# Mutating a nanobody against a bacterial BIG2 domain protein

The target is a BIG2 domain-containing protein from *Brevibacillus panacihumi*, possibly just one domain of the full protein. The binding site lies mostly on beta strands, which present aromatic rings alongside polar and charged side chains.

Target sequence: MMRLLFIDPHVRFVELTYGSFSFVTVITGKQVSMSISVIEERILELLSSNKNFVKLSVDNEQSITLNALYNDRTKADVSDEAKWTSSDEGIAVVKDGVITAISSGEVEIIAEYQGKTVTIYVTVTK

Starting nanobody sequence: QVQLVESGGGLVQAGGSLRLSCAASGSLTGNNIMGWYRQAPGKQRELVAAINSGGETEYADSVKGRFTLSRDNAKNTVYLQMNSLKPEDTAVYYCNVQDGRRYWGQGTQVTVSS

This is the structural model for those sequences.
């Protein structure tokens, strides 16, 4: 998404692309220069985790890395930014990608980030 | 958008076998999970088996050793071979695909008679 800024009615604005632009105009006989930066919003293309299936003993923890891949080919670890939920907190809990086993059973841990989700299947044993 | 076409359900006697298949149409990324859930009357939907793009699998304890999940990545199709079926396996089986979102099939009935 491109965002356009109009600052002064005496400035004629041209098509903007990525990056910073400088332009010069004259107001009351003085030369005035300004700089505008255009920032394109990155689009999340893929959300992935380093593990899909986790087996834990009660009281142990497993850290999950959640990676975002964007349309400009940049990648980011978004584990701290994602919303993490557990289908049954009596079996396992999760915070910022760290899964803690509570009691024996099977549970789904779901991470959501910018409209995409990843499910981690967790089996907890004694 | 992803659409799921399920097949292979039906009525079978205890001890018998069925093979379910689910073909996913539409664009999938190379990082997805396909699998099956089931729901018996009056019960919550539960995971039966799941398989990721790399072939790693997970099975519910109740089906381990009897059910085998496999996938054909070229066809985006997942297969559930169900052997040694028991009456408690009677349920509607739903195909599930997770690829940025969760997608569900319409469900196929599996009925195991004693």
């Amino acid at each position: 998404m491109m965002r356009l800024l109009f600052i002064d009615p005496h400035v004629r604005f041209v098509e903007l692309t990525y990056g910073s632009f400088s332009f010069v105009t004259v107001i009351t006989g003085k030369q005035v220069s300004m700089s505008i930066s255009v920032i394109e919003e990155r689009i999340l293309e893929l959300l992935s985790s380093n593990k899909n299936f986790v087996k834990l003993s009660v009281d142990n923890e497993q850290s999950i890395t959640l990676n975002a891949l964007y349309n400009d080919r940049t990648k980011a670890d978004v584990s701290d930014e994602a919303k993490w939920t557990s289908s049954d907190e009596g079996i396992a809990v999760v915070k910022d990608g760290v899964i803690t086993a509570i009691s024996s059973g099977e549970v789904e841990i779901i991470a959501e980030y910018q409209g995409k989700t990843v499910t981690i299947y967790v089996t907890v044993t004694k | 958008q992803v659409q799921l076409v399920e097949s292979g359900g039906g009525l079978v006697q205890a001890g018998g076998s069925l093979r379910l298949s689910c073909a996913a149409s539409g664009s999938l990324t190379g990082n997805n999970i396909m699998g099956w859930y089931r729901q018996a009357p009056g019960k919550q939907r539960e995971l039966v088996a799941a398989i990721n793009s790399g072939g790693e699998t997970e099975y519910a304890d109740s089906v381990k050793g009897r059910f085998t999940l496999s996938r054909d990545n070229a066809k985006n199709t997942v297969y559930l071979q169900m052997n040694s079926l028991k009456p408690e396996d009677t349920a509607v089986y739903y195909c599930n695909v997770q690829d940025g979102r969760r997608y569900w099939g319409q469900g196929t009935q599996v009925t195991v008679s004693s």

Residues are numbered sequentially along each chain, not by an antibody scheme. Every structure and binding change described here is a computer prediction rather than a laboratory observation.

At the start, the nanobody's second binding loop, CDR2, gathers around target Phe53, while binder Ile33, Leu47 and Ala50 rest against target Tyr121. CDR3 meets target Thr117, Thr119 and Glu108. Each round mutates the current lead, meaning the best design so far, and is compared with it.

## Round 1: Gly100→Arg

Q: What does arginine do at position 100 in CDR3?

A: Gly100→Arg is a far poorer predicted binder. The glycine's backbone hydrogen-bonds to that of target Thr117, whereas the mutant cannot be placed reliably on the target. A long, positive side chain may be unwelcome near target Lys116.

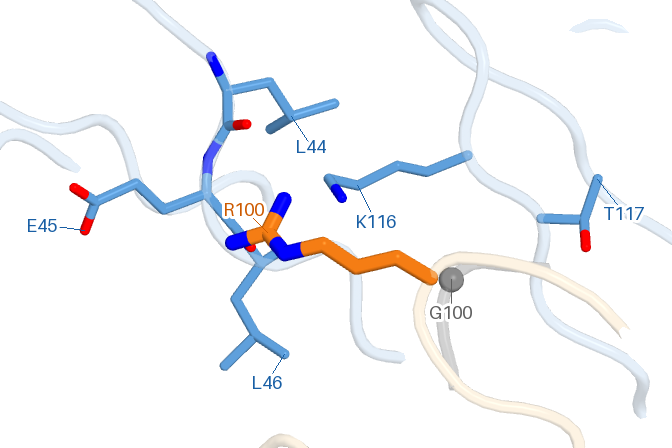
Gly100→Arg overlaid on the earlier pose, with the old residue gray, the new one orange, and target residues including Lys116 and Thr117 blue. Only one of the repeated predictions is pictured each time, with dashes for its possible hydrogen bonds; the text follows the consensus of the predictions, so the two can differ.

## Round 2: Asn52→Ile and Arg102→Tyr

Q: How do paired changes in CDR2 and CDR3 fare?

A: Asn52→Ile with Arg102→Tyr gives a much poorer predicted binder. Binder Asn52 hydrogen-bonds to the target's own Asn52, and binder Arg102 forms a salt bridge with target Glu108. The mutant's position is uncertain, but neither replacement can reproduce the original chemistry, so either could be responsible.

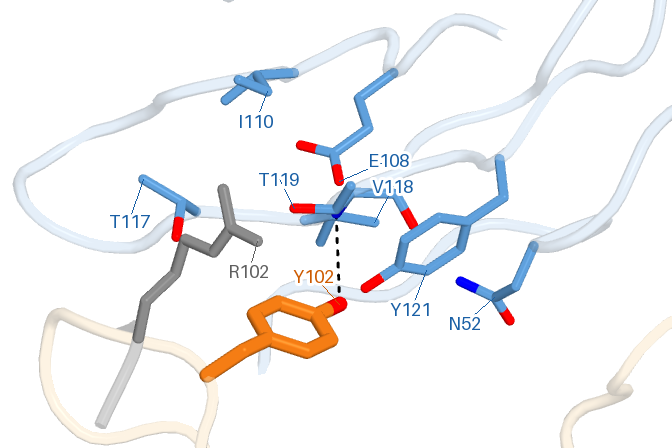
Arg102→Tyr with target residues including Glu108, Thr119 and Tyr121.

## Round 3: Ala50→Thr

Q: Does threonine suit position 50?

A: With Ala50→Thr, the nanobody is a far poorer predicted binder. Alanine nestles against target Phe53 and Tyr121. No dependable complex emerges with threonine, perhaps because its hydroxyl is costly to bury beside those rings.

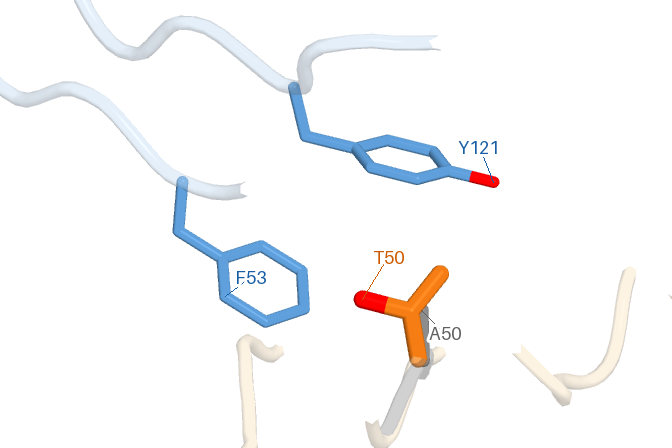
Ala50→Thr superimposed on the earlier pose, with target Phe53 and Tyr121.

## Round 4: Glu56→Trp

Q: What happens with a large aromatic at position 56?

A: Glu56→Trp makes a much poorer predicted binder. This CDR2 glutamate lies against target Phe53. Tryptophan could in principle stack there, but the model finds no convincing arrangement, leaving the cause open.

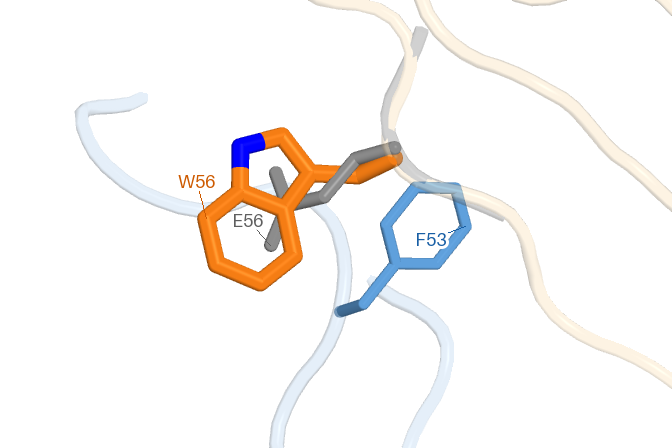
Glu56→Trp placed on the earlier pose beside target Phe53.

## Round 5: Gly100→Thr

Q: How does a compact polar residue behave at position 100?

A: Gly100→Thr is a far poorer predicted binder. The backbone pairing with target Thr117 gives way to an ill-defined complex. Threonine branches right beside the backbone, which may disfavor the shape this loop needs.

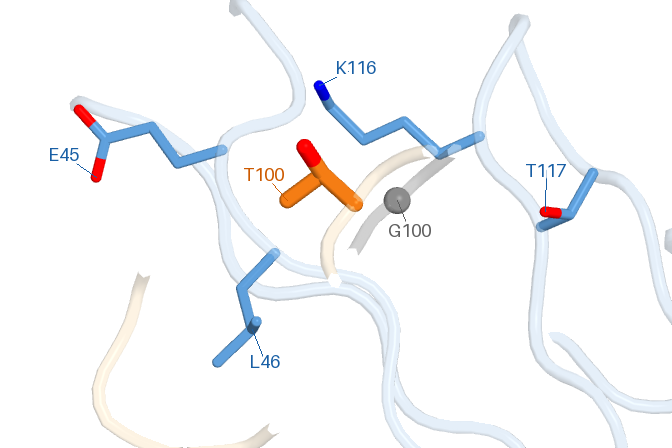
Gly100→Thr with target Glu45, Leu46, Lys116 and Thr117.

## Round 6: Glu58→Ala and Gly100→Asp

Q: What if CDR2 gives up a negative charge and CDR3 takes one on?

A: Together, Glu58→Ala and Gly100→Asp yield a much poorer predicted binder. Binder Glu58 touches target Phe53 and hydrogen-bonds to target Thr123, while Gly100 pairs with target Thr117. The new contacts are too uncertain to interpret, and the mutations' effects cannot be separated.

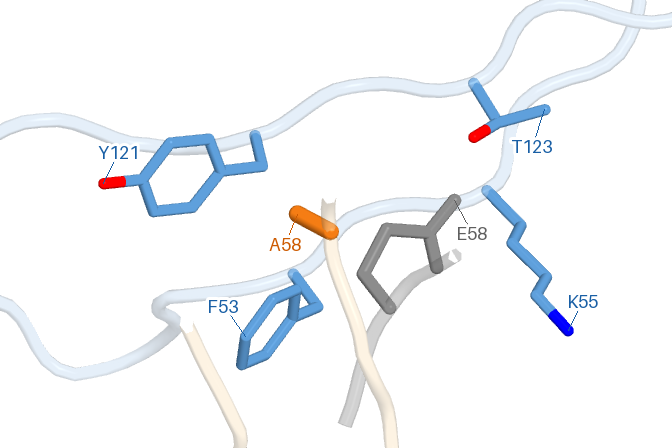
Glu58→Ala with target Phe53, Lys55, Tyr121 and Thr123.

## Round 7: Gly100→Leu and Arg101→Gly

Q: Can the CDR3 glycine move along one place, with leucine taking its spot?

A: Gly100→Leu plus Arg101→Gly is a far poorer predicted binder. Arg101 only grazes target Gly115 and Thr117, whereas Gly100 makes a backbone bond. That casts suspicion on leucine, though without a trustworthy structure or separate mutants it remains a guess.

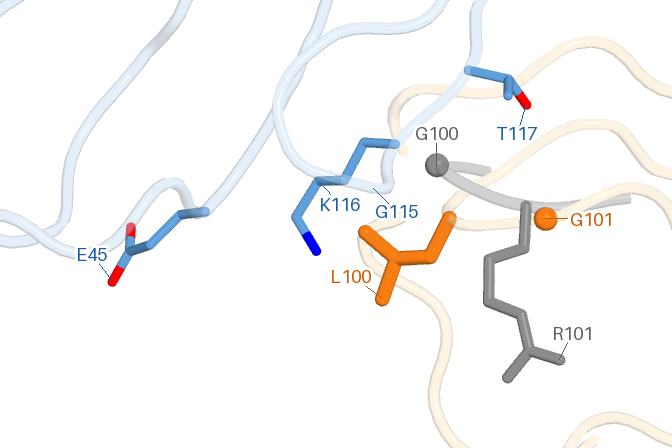
Gly100→Leu and Arg101→Gly with target Glu45, Gly115, Lys116 and Thr117.

## Round 8: Asn52→Trp

Q: What does tryptophan do at binder position 52?

A: A much poorer predicted binder results from Asn52→Trp. The asparagine both leans on target Phe53 and bonds to target Asn52. The mutant has no clear placement, and its bulky ring may be unable to do both jobs.

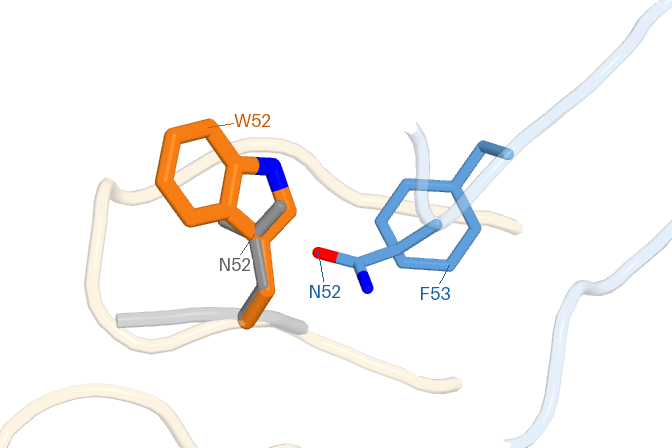
Asn52→Trp overlaid on the earlier pose, with target Asn52 and Phe53.

## Round 9: Glu56→Met

Q: Does a flexible, nonpolar side chain suit position 56?

A: Glu56→Met is a far poorer predicted binder. No reliable interface replaces the one where glutamate meets target Phe53. Since methionine and tryptophan fare alike, glutamate's charge or polarity may matter, although its contacts do not show why.

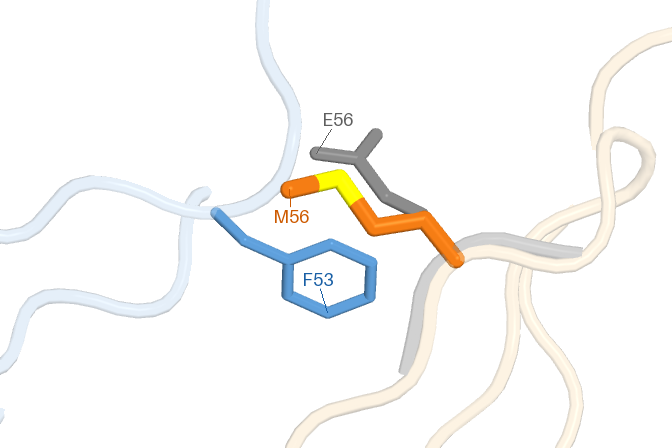
Glu56→Met superimposed on the earlier pose beside target Phe53.

## Round 10: Gln98→Tyr

Q: How does tyrosine compare with glutamine at position 98?

A: Gln98→Tyr leaves the nanobody a much poorer predicted binder. This CDR3 glutamine lies against target Thr119 and hydrogen-bonds to it. The mutant's docking is unresolved, and a rigid ring plausibly cannot match the geometry of a flexible amide side chain.

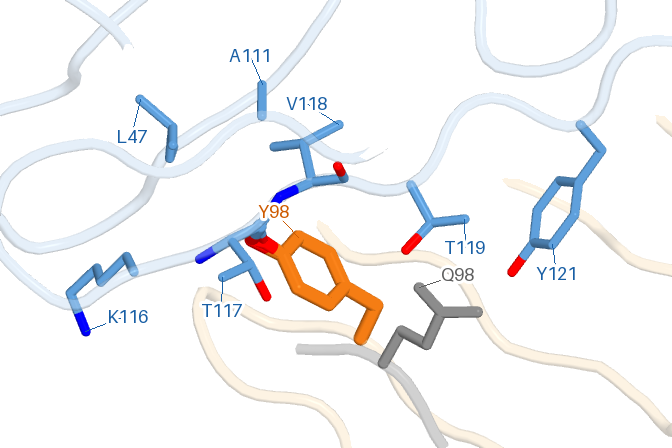
Gln98→Tyr with target residues including Thr117, Val118 and Thr119.

## Round 11: Asn52→Thr

Q: Can another small polar residue stand in at binder position 52?

A: Asn52→Thr produces a far poorer predicted binder, with no settled position on the target. Threonine can form hydrogen bonds, but its shorter reach may prevent the one asparagine makes to target Asn52.

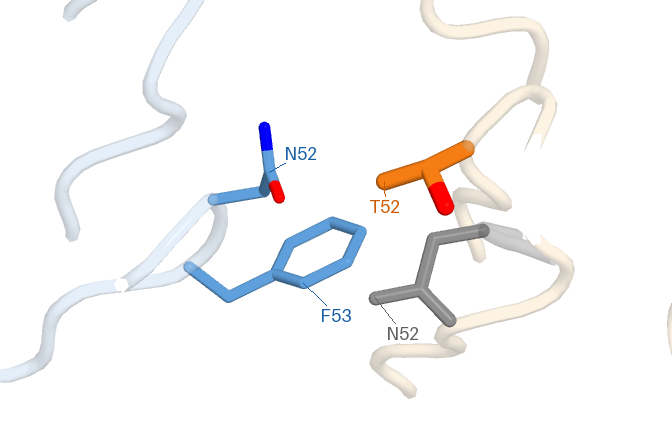
Asn52→Thr with target Asn52 and Phe53.

## Round 12: Gln98→Phe and Arg102→Phe

Q: What comes of adding phenylalanines to CDR3?

A: Gln98→Phe with Arg102→Phe is a much poorer predicted binder. The modelled complex is unreliable, but phenylalanine's side chain can supply neither the hydrogen bond to target Thr119 nor the salt bridge to target Glu108. Either loss could matter. The starting nanobody remains the current lead.

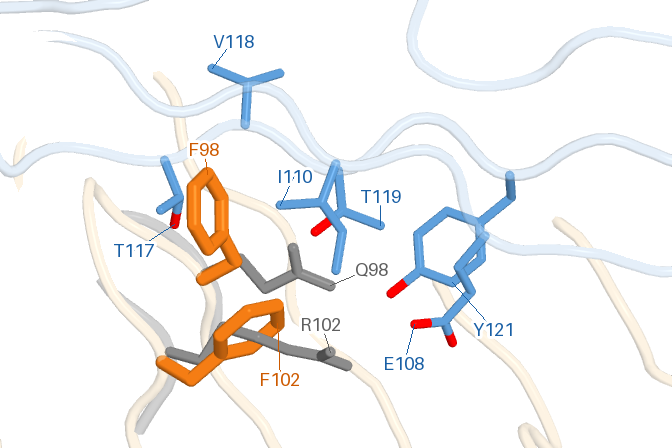
Gln98→Phe and Arg102→Phe on the earlier pose, with target residues including Glu108 and Thr119.

## Round 13: Glu58→Phe

Q: What does phenylalanine do at position 58?

A: Glu58→Phe is a better predicted binder and becomes the current lead. Glutamate touches target Phe53 and hydrogen-bonds to target Thr123, but it also sits near the like charge of target Glu106. Phenylalanine gives up that bond and spreads across target Phe53, Tyr121, Val122 and Thr123. The gain could reflect broader packing, relief of charge repulsion, or both.

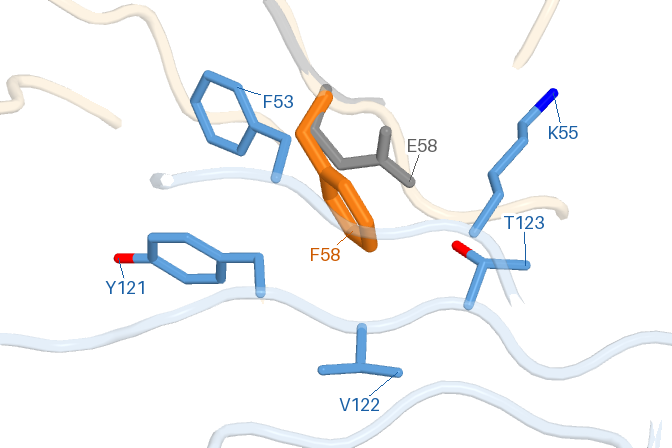
Glu58→Phe with target Phe53, Lys55, Tyr121, Val122 and Thr123.

## Round 14: Gly100→Asn

Q: How does an amide side chain fare at position 100?

A: Gly100→Asn gives a better predicted binder and joins Phe58 in the current lead. Asparagine keeps glycine's backbone pairing with target Thr117, adds hydrogen bonds to the backbone of target Glu45 and Leu47, and rests against target Leu46 and Lys116. Nearby, binder Gln98 trades a hydrogen bond to target Tyr121 for bonds to target Thr117 and contact with target Val118.

So there is room for a side chain here. A short, neutral amide seems suited to bridging neighboring stretches of target backbone, although the earlier substitutions were made without Phe58.

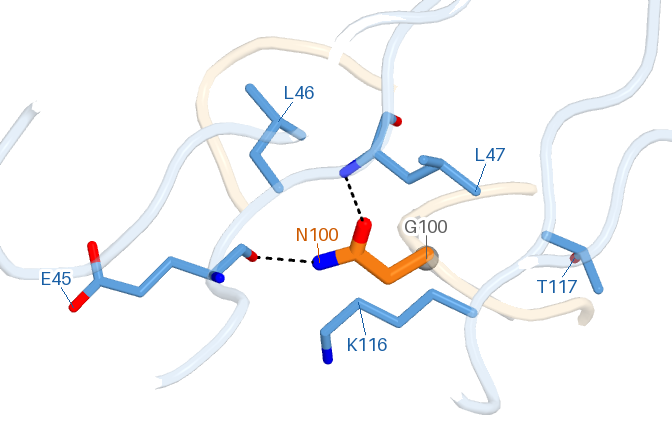
Gly100→Asn with target Glu45, Leu46, Leu47, Lys116 and Thr117.

## Round 15: Arg101→Gly

Q: What happens when position 101 alone becomes glycine?

A: Arg101→Gly is a poorer predicted binder and is dropped. Arginine only brushes target Thr117, while glycine makes a backbone hydrogen bond to it. However, binder Gln98 loses its bonds to that threonine, and binder Asn31 loses contact with target Leu46. Glycine's flexibility may let the loop shift at its neighbors' expense.

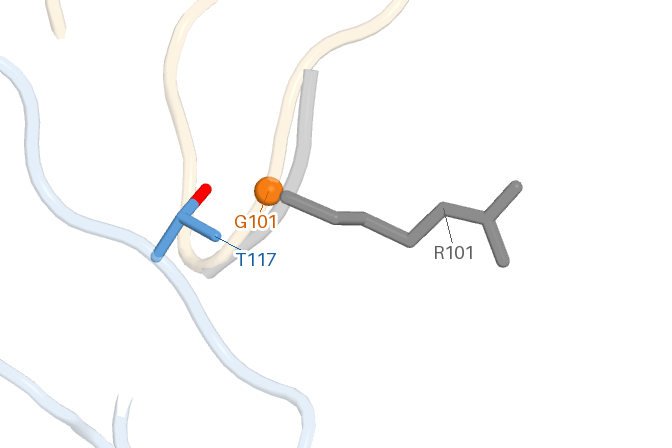
Arg101→Gly beside target Thr117.

## Round 16: Ile51→Leu

Q: Does the branching of side chain 51 matter?

A: Ile51→Leu is about as good a predicted binder as the current lead, which stays unchanged. Both residues make only glancing contact with target Phe53, so this conservative swap probably alters little at the interface.

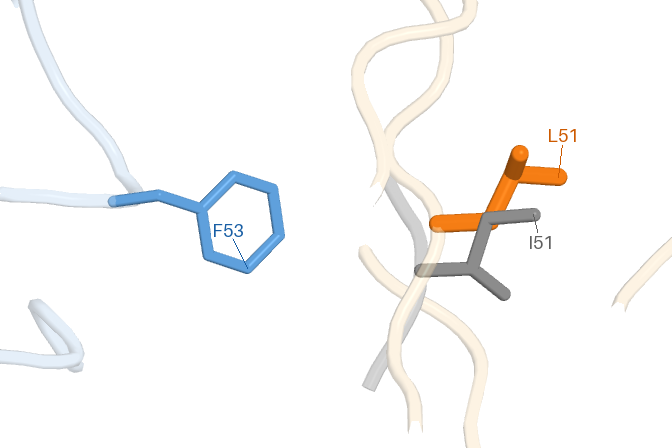
Ile51→Leu beside target Phe53.

## Round 17: Ile33→Ser and Asn52→Gln

Q: What follows from shrinking binder residue 33 and lengthening residue 52?

A: Combining Ile33→Ser and Asn52→Gln makes a far poorer predicted binder. Ile33, in CDR1, sits against target Asn52 and Tyr121, and the mutant has no credible placement. Serine may forfeit that packing, or glutamine may overshoot the hydrogen bond to target Asn52.

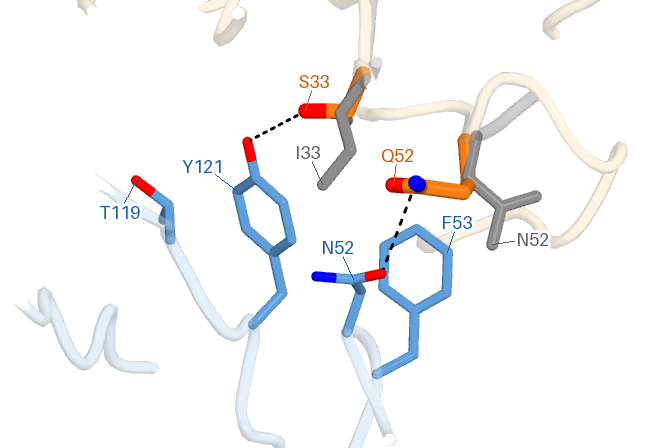
Ile33→Ser and Asn52→Gln with target Asn52, Phe53, Thr119 and Tyr121.

## Round 18: Phe58→Gly and Tyr59→Met

Q: How does CDR2 respond to replacing adjacent aromatics?

A: Phe58→Gly with Tyr59→Met is a roughly equal predicted binder and is not kept. In the current lead, Phe58 presses against target Phe53 and Tyr121, whereas glycine scarcely reaches Phe53. Either residue at position 59 just skims target Glu106. This suggests that removing Glu58's charge matters more than adding a ring, though methionine could be compensating.

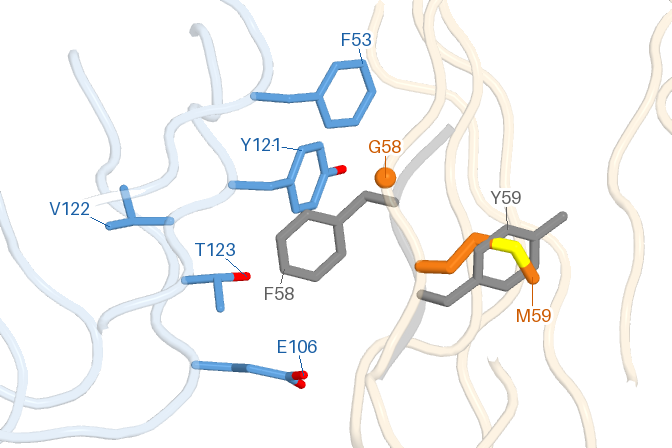
Phe58→Gly and Tyr59→Met with target residues including Phe53, Glu106 and Tyr121.

## Round 19: Ala50→Val and Thr57→Val

Q: What do valines do at positions 50 and 57?

A: With Ala50→Val and Thr57→Val, the nanobody is a better predicted binder, and both are kept. Val50 meets target Phe53 and Tyr121 just as alanine does, while position 57 still only grazes target Phe53. Valine resembles threonine in shape but lacks its hydroxyl, so it may fill the space at position 50 more comfortably. Neither mutation is tested alone, so the credit cannot be assigned.

Elsewhere, binder Asn100 gains packing with target Leu47 and a bond to target Thr117's backbone, losing its bond to target Glu45. Binder Asn31 and Gln98 lose contact with target Leu46 and Val118, respectively.

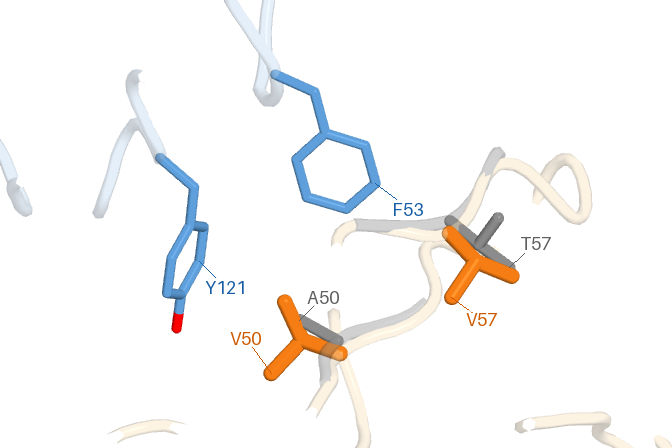
Ala50→Val and Thr57→Val with target Phe53 and Tyr121.

## The resulting nanobody

The best design carries Ala50→Val, Thr57→Val, Glu58→Phe and Gly100→Asn. It is a far better predicted binder than the start, and its interface is modelled with confidence.

Final sequence: QVQLVESGGGLVQAGGSLRLSCAASGSLTGNNIMGWYRQAPGKQRELVAVINSGGEVFYADSVKGRFTLSRDNAKNTVYLQMNSLKPEDTAVYYCNVQDNRRYWGQGTQVTVSS

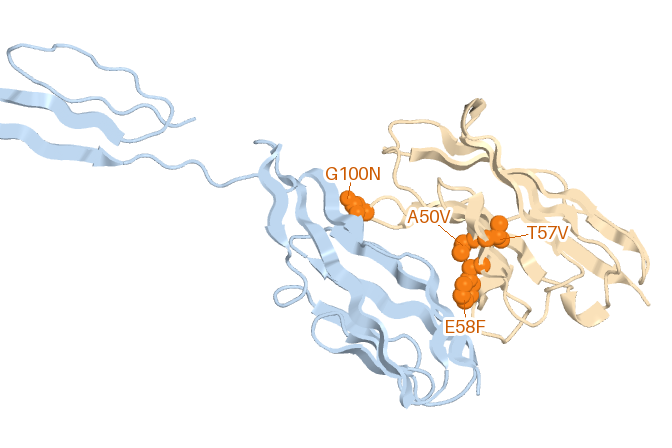
The whole final complex, with the target pale blue, the binder pale orange and the mutated side chains as orange spheres.

## What this target wants from a binder

Around target Phe53 and Tyr121, the predictions favor nonpolar packing from binder Ile33, Leu47, Val50 and Phe58. At position 58, avoiding a negative charge near target Glu106 may count for more than the ring itself.

Along the target's strands, they favor well-placed polar groups. Binder Asn100 bonds to the backbone of target Leu47 and Thr117, binder Gln98 to target Thr119, and binder Tyr37 to target Glu108 and Tyr121. Binder Arg102 supplies the positive partner for that glutamate.

The predictions also favor keeping binder Asn52, Glu56 and Arg101. They argue against threonine at position 50, aromatics at 98, and arginine or threonine at 100. Aromatics at 102, serine at 33, and leucine or aspartate at 100 also look risky, though each appears only alongside another mutation.